# A nanobody against a head decoration protein, swap by swap

The target was a head decoration protein from Negativicoccus succinicivorans, possibly a single domain of it.

Target sequence: MNLVNKNVGSAAWETLLAGNFPVKTRTITLKKPDKEILFGSAIGLATADKKGALVSKAASDGTEKVYGILLHDVAVADADVPAVVAVTGEFVQDHIIFADGTKADDVRLQAEDRNIYLRKLVNVDKGEK

Starting nanobody: QVQLQQSGGGLVQAGGSLRLSCAASGRTSDIHAVGWFRQAPGKEREFVGGILWLIGLTTYADSVRGRFTISRDDAKATVYLQMNSLKPEDTAVYYCATDEDGEEYDQEMNPDIWGQGTQVTVSS

Structure prediction before any mutation:
Amino acid sequence: MNLVNKNVGSAAWETLLAGNFPVKTRTITLKKPDKEILFGSAIGLATADKKGALVSKAASDGTEKVYGILLHDVAVADADVPAVVAVTGEFVQDHIIFADGTKADDVRLQAEDRNIYLRKLVNVDKGEK
Amino acid sequence: QVQLQQSGGGLVQAGGSLRLSCAASGRTSDIHAVGWFRQAPGKEREFVGGILWLIGLTTYADSVRGRFTISRDDAKATVYLQMNSLKPEDTAVYYCATDEDGEEYDQEMNPDIWGQGTQVTVSS
């Protein structure tokens, strides 16, 4: 699977989306990724430095809340890296990745306050590929 | 600070093609997106299309979808607008633009940094 180049086109976009709510995007600084962070990961921003990390309900530094949904894979790096996230939109919740132990229901109401809607859909495309 | 330098443009017959260039210089790491806009005489400036800098995702206004293509040459920090199947109504001054702290790459862009503009004239 060619992760980076496939996410440049509209096909990766379609697999995340559950509706027509407008998608807005932002480039953020992601904290040094010590492991690959995949397309579709929920990203929160630490309050102190505005740097992104995978959302975990166990966090207390601000990254327990969804800021955006990662639109590309991010490889392991030795330093903070730029990343592009969707900051609004309707997403198929089963395609969204959180840190261990965190589920869409843990963040649903908070995410909706930011116009990020996590949908429970019976999606035929979810079973195709 | 980012600066945008445009090139290309000119006179072309209907059905023809042109490629516009938009070279970014300065703090290009601050770029989120580059948008293309156009303004015909007596009309408001309108969005043509945009590209996310880091990942190359593009979007287009309905009036140009399928005819115009935006691409990026990372090594040259340059964005291109390839315009095919040109029509007289495409005649306008074309601008590239960016917003160092912006959030959009579609028609909702409100850029604060603009290129100098390039005239495109399509004769019938």
């Amino acid at each position: 699977m060619n992760l980076v180049n496939k996410n440049v086109g509209s096909a990766a976009w379609e697999t995340l989306l559950a509706g027509n709510f407008p998608v807005k995007t932002r480039t953020i600084t992601l904290k040094k990724p010590d492991k690959e962070i995949l397309f579709g990961s929920a990203i929160g921003l630490a309050t102190a430095d505005k740097k992104g990390a995978l959302v975990s309900k166990a966090a207390s530094d601000g990254t327990e809340k969804v800021y955006g949904i990662l639109l590309h894979d991010v490889a392991v790096a030795d330093a903070d890296v730029p990343a592009v996230v969707a900051v609004t939109g309707e997403f198929v919740q089963d395609h969204i990745i959180f840190a261990d132990g965190t589920k869409a229901d843990d963040v649903r109401l908070q995410a909706e306050d930011r116009n990020i809607y996590l949908r429970k859909l019976v999606n035929v495309d979810k079973g195709e590929k | 600070q980012v600066q945008l330098q445009q090139s290309g443009g000119g006179l072309v017959q209907a059905g023809g093609s042109l490629r516009l260039s938009c070279a970014a210089s300065g703090r290009t790491s601050d770029i989120h997106a580059v948008g293309w806009f156009r303004q015909a005489p007596g009309k408001e400036r309108e969005f043509v299309g945009g590209i996310l800098w880091l990942i190359g995702l593009t979007t287009y206004a309905d009036s140009v979808r399928g005819r115009f293509t935006i691409s990026r040459d990372d090594a040259k920090a340059t964005v291109y607008l390839q315009m095919n199947s040109l029509k007289p109504e495409d005649t306008a001054v074309y601008y590239c633009a960016t917003d160092e702290d912006g959030e959009e790459y579609d028609q909702e862009m409100n850029p604060d940094i603009w290129g100098q503009g390039t005239q495109v004239t399509v004769s019938s």

Residues are numbered sequentially along each chain, not by an antibody scheme. Every structure and outcome here was computed, so each statement about binding is a prediction and not a measurement.

The starting design used all three binding loops. In CDR1, His32 lay along the target's strand from Thr25 to Thr27, hydrogen bonding to both threonines. In CDR2, Leu52 touched the target's Thr25, Leu54 covered its Pro82, Ala83 and Val84, Ile55 met its His72 and Val84, and Leu57 rested on its Trp13. In CDR3, Glu103 and Glu104 formed salt bridges with the target's Arg26 and Lys24, respectively, while the Glu103 backbone and Tyr105 contacted its Thr25.

Each variant was made from, and compared with, the best design so far, called the incumbent. Every swap was in the binder.

## Variant 1: L57W

Leu57 in CDR2, which rested on the target's Trp13, became tryptophan. The variant ranked better and became the incumbent. The pose shifted, and Trp57 reached the target's Lys6, Asn7, Val8 and Leu71 as well as Trp13. The broad indole ring probably covered a partly hydrophobic surface that leucine was too small to span.

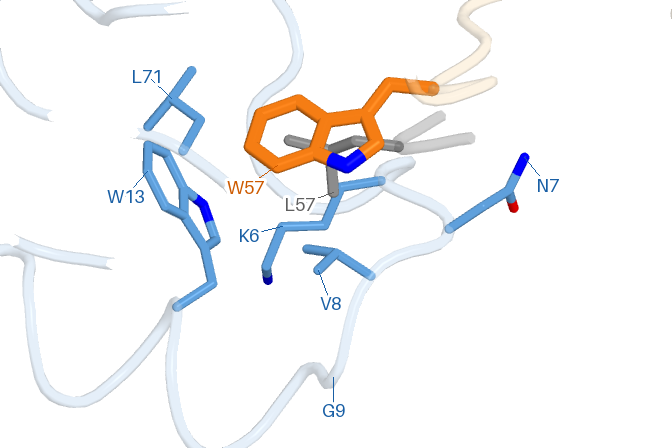
L57W near the target's Lys6, Asn7, Val8, Trp13 and Leu71, with the old side chain gray, the new one orange and target residues blue. Here and below, any dashes link polar atoms that lie close in one sampled model; some don't hold up in repeat predictions, and the text doesn't count them.

## Variant 2: Y105H

Histidine replaced Tyr105, a CDR3 residue that only grazed the target's Thr25. The ranking was essentially unchanged, and the incumbent stayed. His105 found no lasting contact with the target, which suggests that the tyrosine's light touch had been worth little.

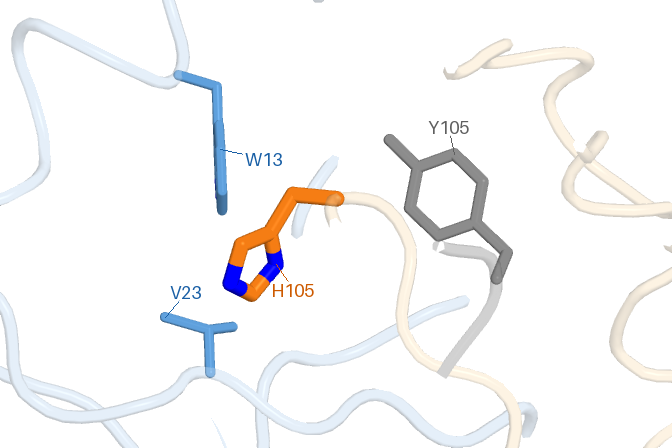
Y105H, with the old binder laid onto the new pose and the target's Trp13 and Val23 drawn.

## Variant 3: E104D

Glu104 in CDR3, which lay against the target's Lys24 and formed a salt bridge with it, was shortened to aspartate. This was a predicted gain, and it was kept.

Asp104 lay against the target's Lys24 and Thr25 and hydrogen bonded to both the side chain and backbone of Thr25. The binder's Asp106 took over the bridge to Lys24, while its Glu103 lost hold of Thr25 and Arg26. One methylene less apparently placed the carboxylate well for the strand and let the loop rearrange its charges.

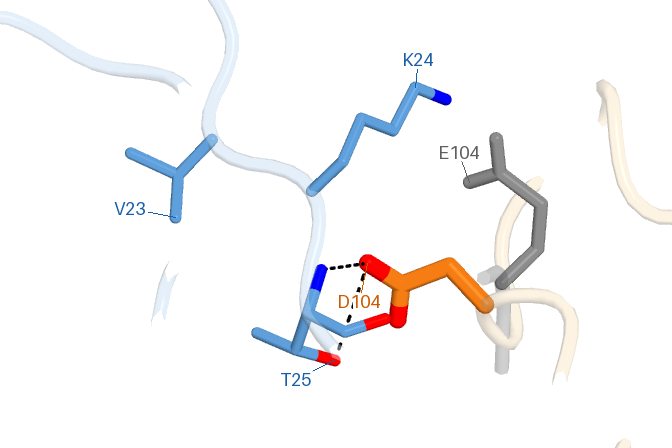
E104D beside the target's Val23, Lys24 and Thr25.

## Variant 4: Y105I

Tyr105, which in the incumbent leaned on the target's Leu3, became isoleucine. The swap was predicted to stabilize the complex and was carried forward. Ile105 had no consistent target contact, but the binder's Glu103 regained its salt bridge with the target's Arg26. The benefit may have been indirect, with a branched aliphatic residue favoring a useful shape of CDR3.

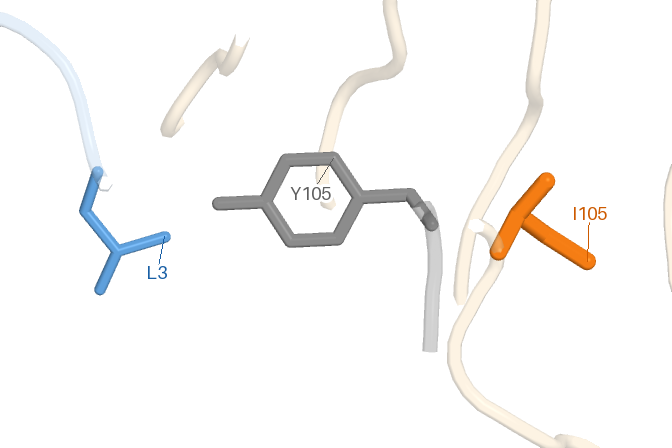
Y105I with the target's Leu3.

## Variant 5: G102D

Gly102 in CDR3, in faint contact with the target's Arg26, was changed to aspartate. The result was a large predicted loss, so glycine stayed.

Asp102 only brushed the target's Thr25, Arg26 and Thr27, and its neighbors both let go of Arg26: Asp101 lost a backbone hydrogen bond and Glu103 its salt bridge. An acid near an arginine looks attractive, but glycine allows backbone angles that other residues resist, and this loop may have needed them.

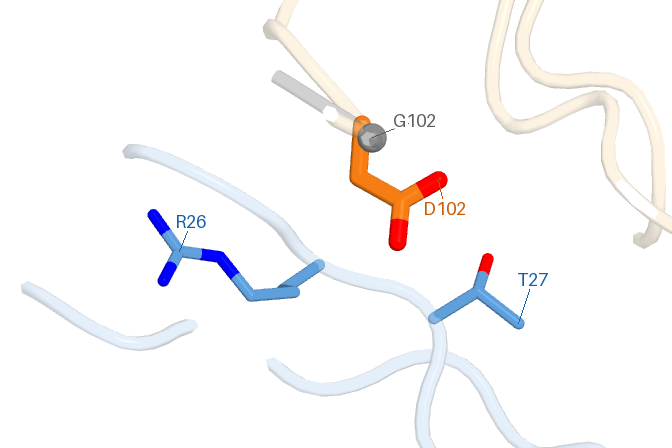
G102D next to the target's Arg26 and Thr27.

## Variant 6: I55T

Threonine took the place of Ile55, the CDR2 residue nestled against the target's His72 and Val84. This variant ranked far worse and was dropped. Thr55 still touched His72 but no longer reached Val84. Threonine is branched like isoleucine but smaller and more polar, so it probably gave up valuable hydrophobic packing.

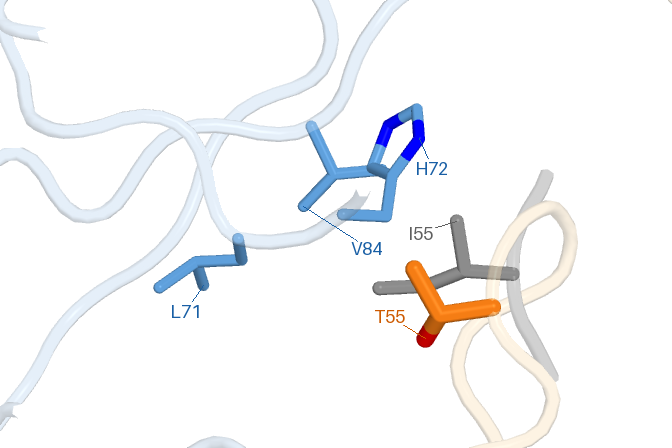
I55T among the target's Leu71, His72 and Val84.

## Variant 7: D104E

Asp104 was returned to glutamate, now with Ile105 beside it. The aspartate had touched the target's Met1, Lys24 and Thr25 and hydrogen bonded to Thr25. The reversal was expected to hurt badly and was not kept.

Glu104 retained only the packing against Lys24. The salt bridges from the binder's Glu103 to the target's Arg26, and from Asp106 to Lys24, also vanished. Since the charge was the same, the extra length was the likely problem.

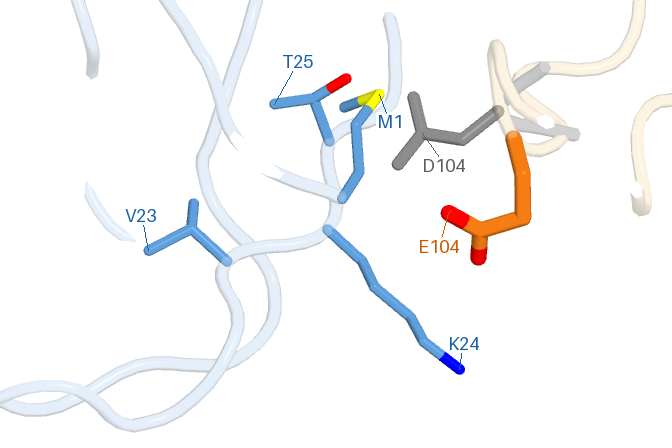
D104E with the target's Met1, Val23, Lys24 and Thr25.

## Variant 8: M109T

Met109 in CDR3, which had no regular contact with the target, became threonine. The variant ranked better and took over as the incumbent. Thr109 also stayed clear of the target, and the binder's Trp57 lost a contact with the target's Leu3. The contacts did not explain this gain.

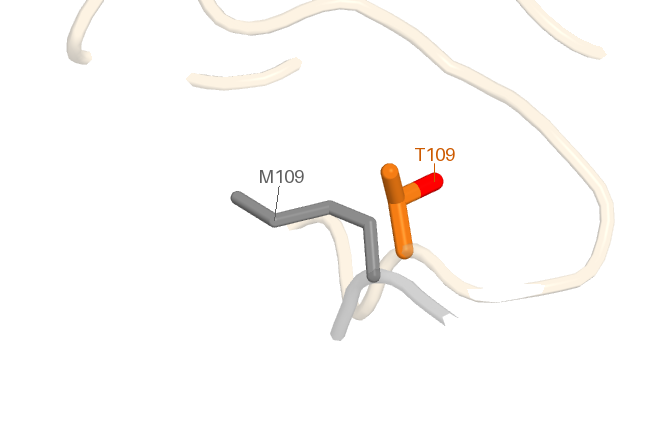
M109T, with no target residue close enough to be drawn.

## Variant 9: D106L

Leucine replaced Asp106, the CDR3 partner in a salt bridge with the target's Lys24. A predicted loss followed, and aspartate was retained. Leu106 merely skimmed the target's Met1, while the binder's Gln107 settled against the target's Val23 and Lys24. That new packing apparently did not compensate for the missing charge pair.

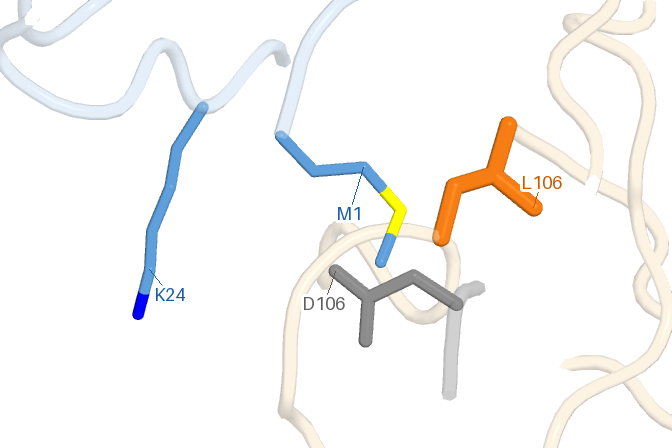
D106L near the target's Met1 and Lys24.

## Variant 10: D104E

Glutamate was tried at position 104 again, this time with Thr109 present. Asp104 had been lying against the target's Lys24 and Thr25, hydrogen bonded to the latter. The variant ranked worse, and the incumbent stood.

This time Glu104 kept the hydrogen bonds but lost the packing against Thr25, and the binder's Thr59 came away from the target's Leu3. Hydrogen bonds alone therefore seemed insufficient, with the shorter side chain probably giving the snugger fit.

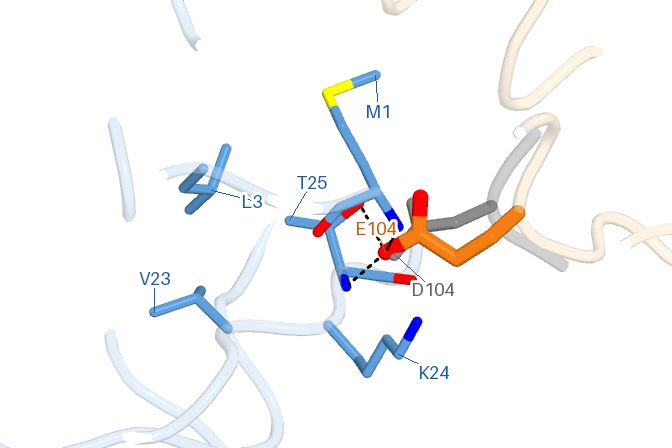
D104E with the target's Met1, Leu3, Val23, Lys24 and Thr25.

## Variant 11: T58F

Thr58 in CDR2, just in reach of the target's Leu3 and Asn7, became phenylalanine. The swap was predicted to destabilize the complex severely and was discarded.

Phe58 made only glancing contact with the target's Lys6 and Asn7. Elsewhere, the binder's His32 lost its hydrogen bonds and packing with the target's Thr25, although Gly102 gained a backbone hydrogen bond to Thr27. The bulky ring may have disturbed how the loops sat without finding a pocket of its own.

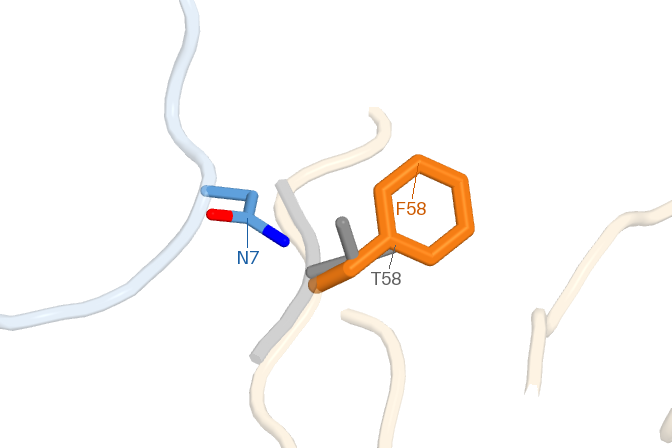
T58F beside the target's Asn7.

## Variant 12: D104H

Histidine was put in place of Asp104, which packed against the target's Lys24 and Thr25 and hydrogen bonded to Thr25. The variant ranked far worse, so aspartate remained.

His104 kept the Lys24 contact and the bond to the Thr25 backbone, but lost the side-chain bond and packing with Thr25. The binder's Leu52 now touched Thr25 and its Glu108 bridged to Lys24, without making up the difference. Like glutamate, histidine was probably too large for a close fit, and it also lacked the negative charge.

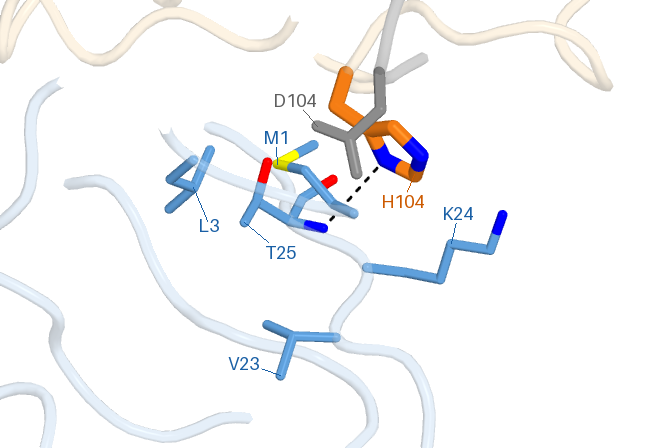
D104H with the target's Met1, Leu3, Val23, Lys24 and Thr25.

## Variant 13: I105V

Ile105, at the edge of contact with the target's Leu3, was trimmed to valine. The prediction hardly moved, and isoleucine stayed. Val105 made no persistent target contact, and the binder's Thr59 and Asp104 lost their packing against the target's Leu3 and Lys24, respectively. Valine's similar branching may have served the loop equally well.

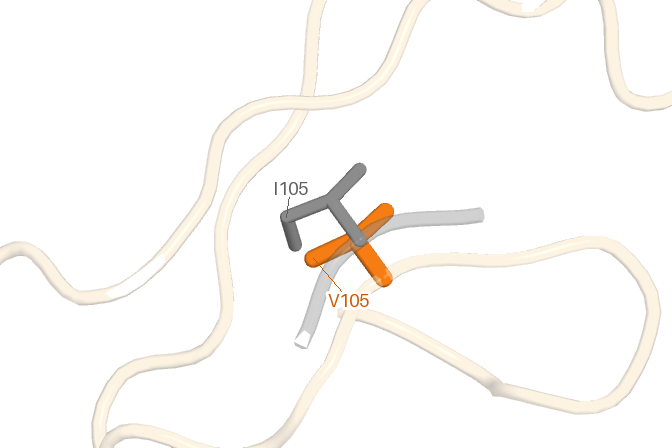
I105V, with no target residue near enough to be shown.

## Variant 14: L54Y

Leu54 in CDR2, which covered the target's Pro82, Ala83 and Val84, became tyrosine. The variant ranked about level with the incumbent and did not replace it. In a shifted pose, Tyr54 lay against the target's Thr27 and Pro82, and the binder's Asp104 lost its packing with Lys24. The ring seemingly traded one patch of surface for another of similar value.

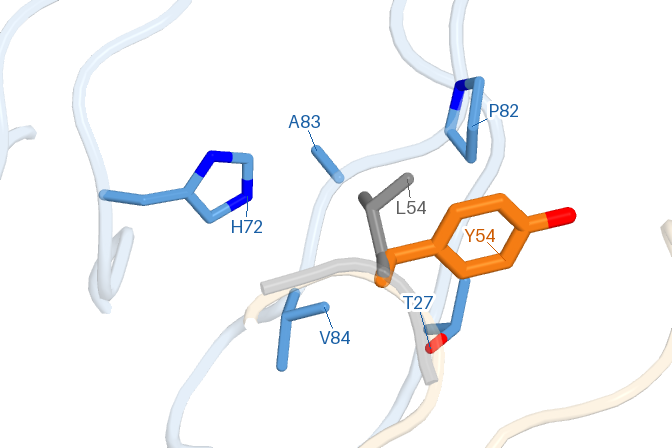
L54Y among the target's Thr27, His72, Pro82, Ala83 and Val84.

## Variant 15: G50S

Serine replaced Gly50, a CDR2 residue in marginal contact with the target's Leu3. Neither a gain nor a loss was predicted, and glycine was kept. Ser50 had no stable target contact, the pose shifted, and the binder's Thr59 and Asp104 slipped off the target's Leu3 and Lys24, respectively. A small side chain appeared tolerable here but added nothing.

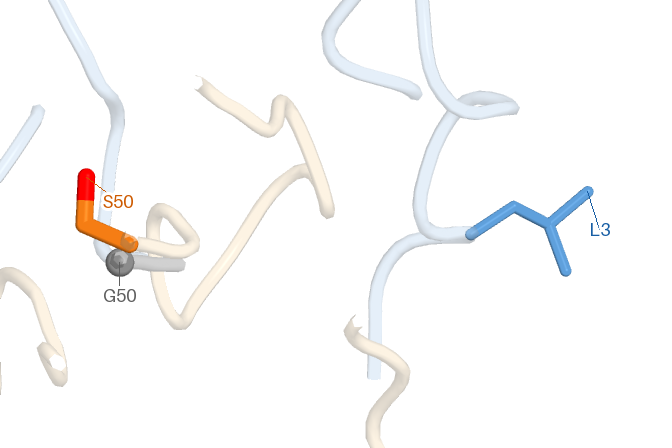
G50S near the target's Leu3.

## Variant 16: L54S

Leu54, still spread across the target's Pro82, Ala83 and Val84, was cut down to serine. This was expected to hurt, and it was not adopted. Ser54 touched only Pro82. Tyrosine had also given up Ala83 and Val84 but could reach Thr27 instead, so the position probably needed enough bulk to cover surface, whichever patch it used.

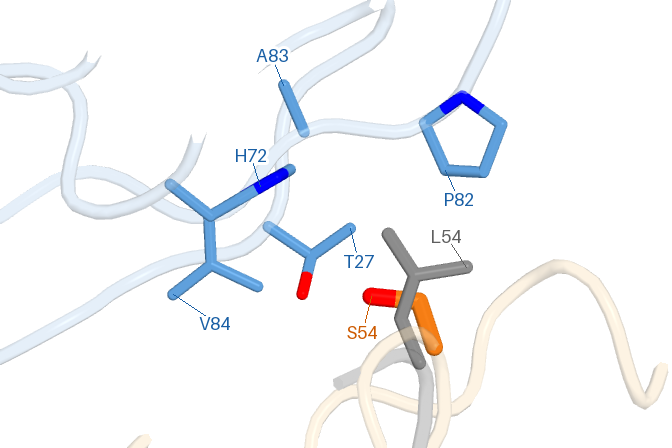
L54S with the target's Thr27, His72, Pro82, Ala83 and Val84.

## Variant 17: D101E

Asp101 in CDR3, whose backbone hydrogen bonded to the target's Arg26, was lengthened to glutamate. The two designs ranked about the same, leaving the incumbent in place. Glu101 held no dependable target contact. The binder's Leu52 picked up the target's Met1, and its Trp57 gained Leu3 as Thr59 lost it. Either the backbone bond mattered little or these small changes offset its loss.

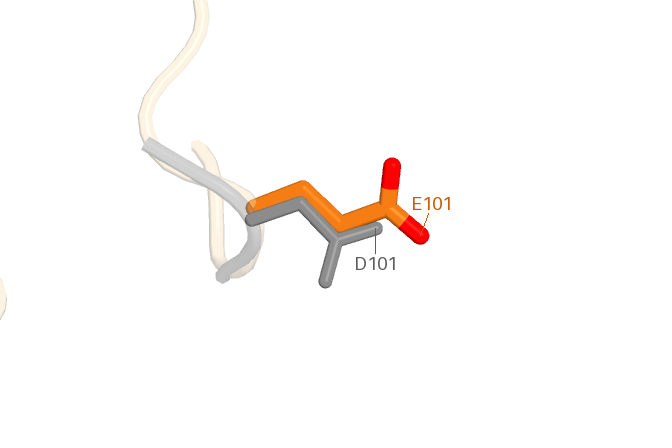
D101E, with no target residue within drawing range.

## The final design

The best design overall was variant 8, carrying L57W, E104D, Y105I and M109T. It ranked far better than the start, and its interface was predicted with confidence.

Final nanobody: QVQLQQSGGGLVQAGGSLRLSCAASGRTSDIHAVGWFRQAPGKEREFVGGILWLIGWTTYADSVRGRFTISRDDAKATVYLQMNSLKPEDTAVYYCATDEDGEDIDQETNPDIWGQGTQVTVSS

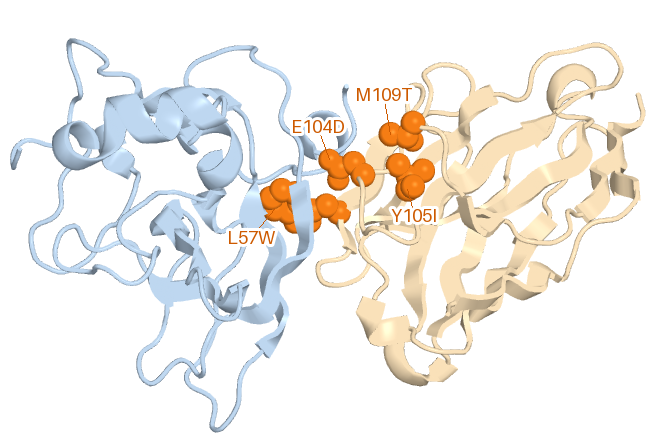
The final complex, with the target pale blue, the binder pale orange and the side chains that differ from the start as orange spheres.

## What this target wants from a binder

The predictions favored hydrophobic coverage from CDR2. That meant tryptophan at binder position 57, finally seated against the target's Val4, Val8, Trp13 and Leu71, isoleucine at 55 against His72 and Val84, and a sizable leucine or tyrosine at 54 over Pro82. The binder's Thr59 added contacts with the target's Asn2 and Leu3.

Along the target's Lys24 to Thr27, they favored closely fitted polar groups. The binder's His32, never itself swapped, hydrogen bonded to both threonines. Position 104 did best with a short aspartate against Thr25, and 106 with an acid facing Lys24, while Glu103 and the Asp101 backbone engaged Arg26. Isoleucine or valine at 105 and threonine at 109 were favored despite making little or no contact.

The modeled results argued against small polar residues at binder positions 54 and 55, larger side chains at 104, a hydrophobic replacement for Asp106, a bulky ring at 58, and an acid in place of Gly102.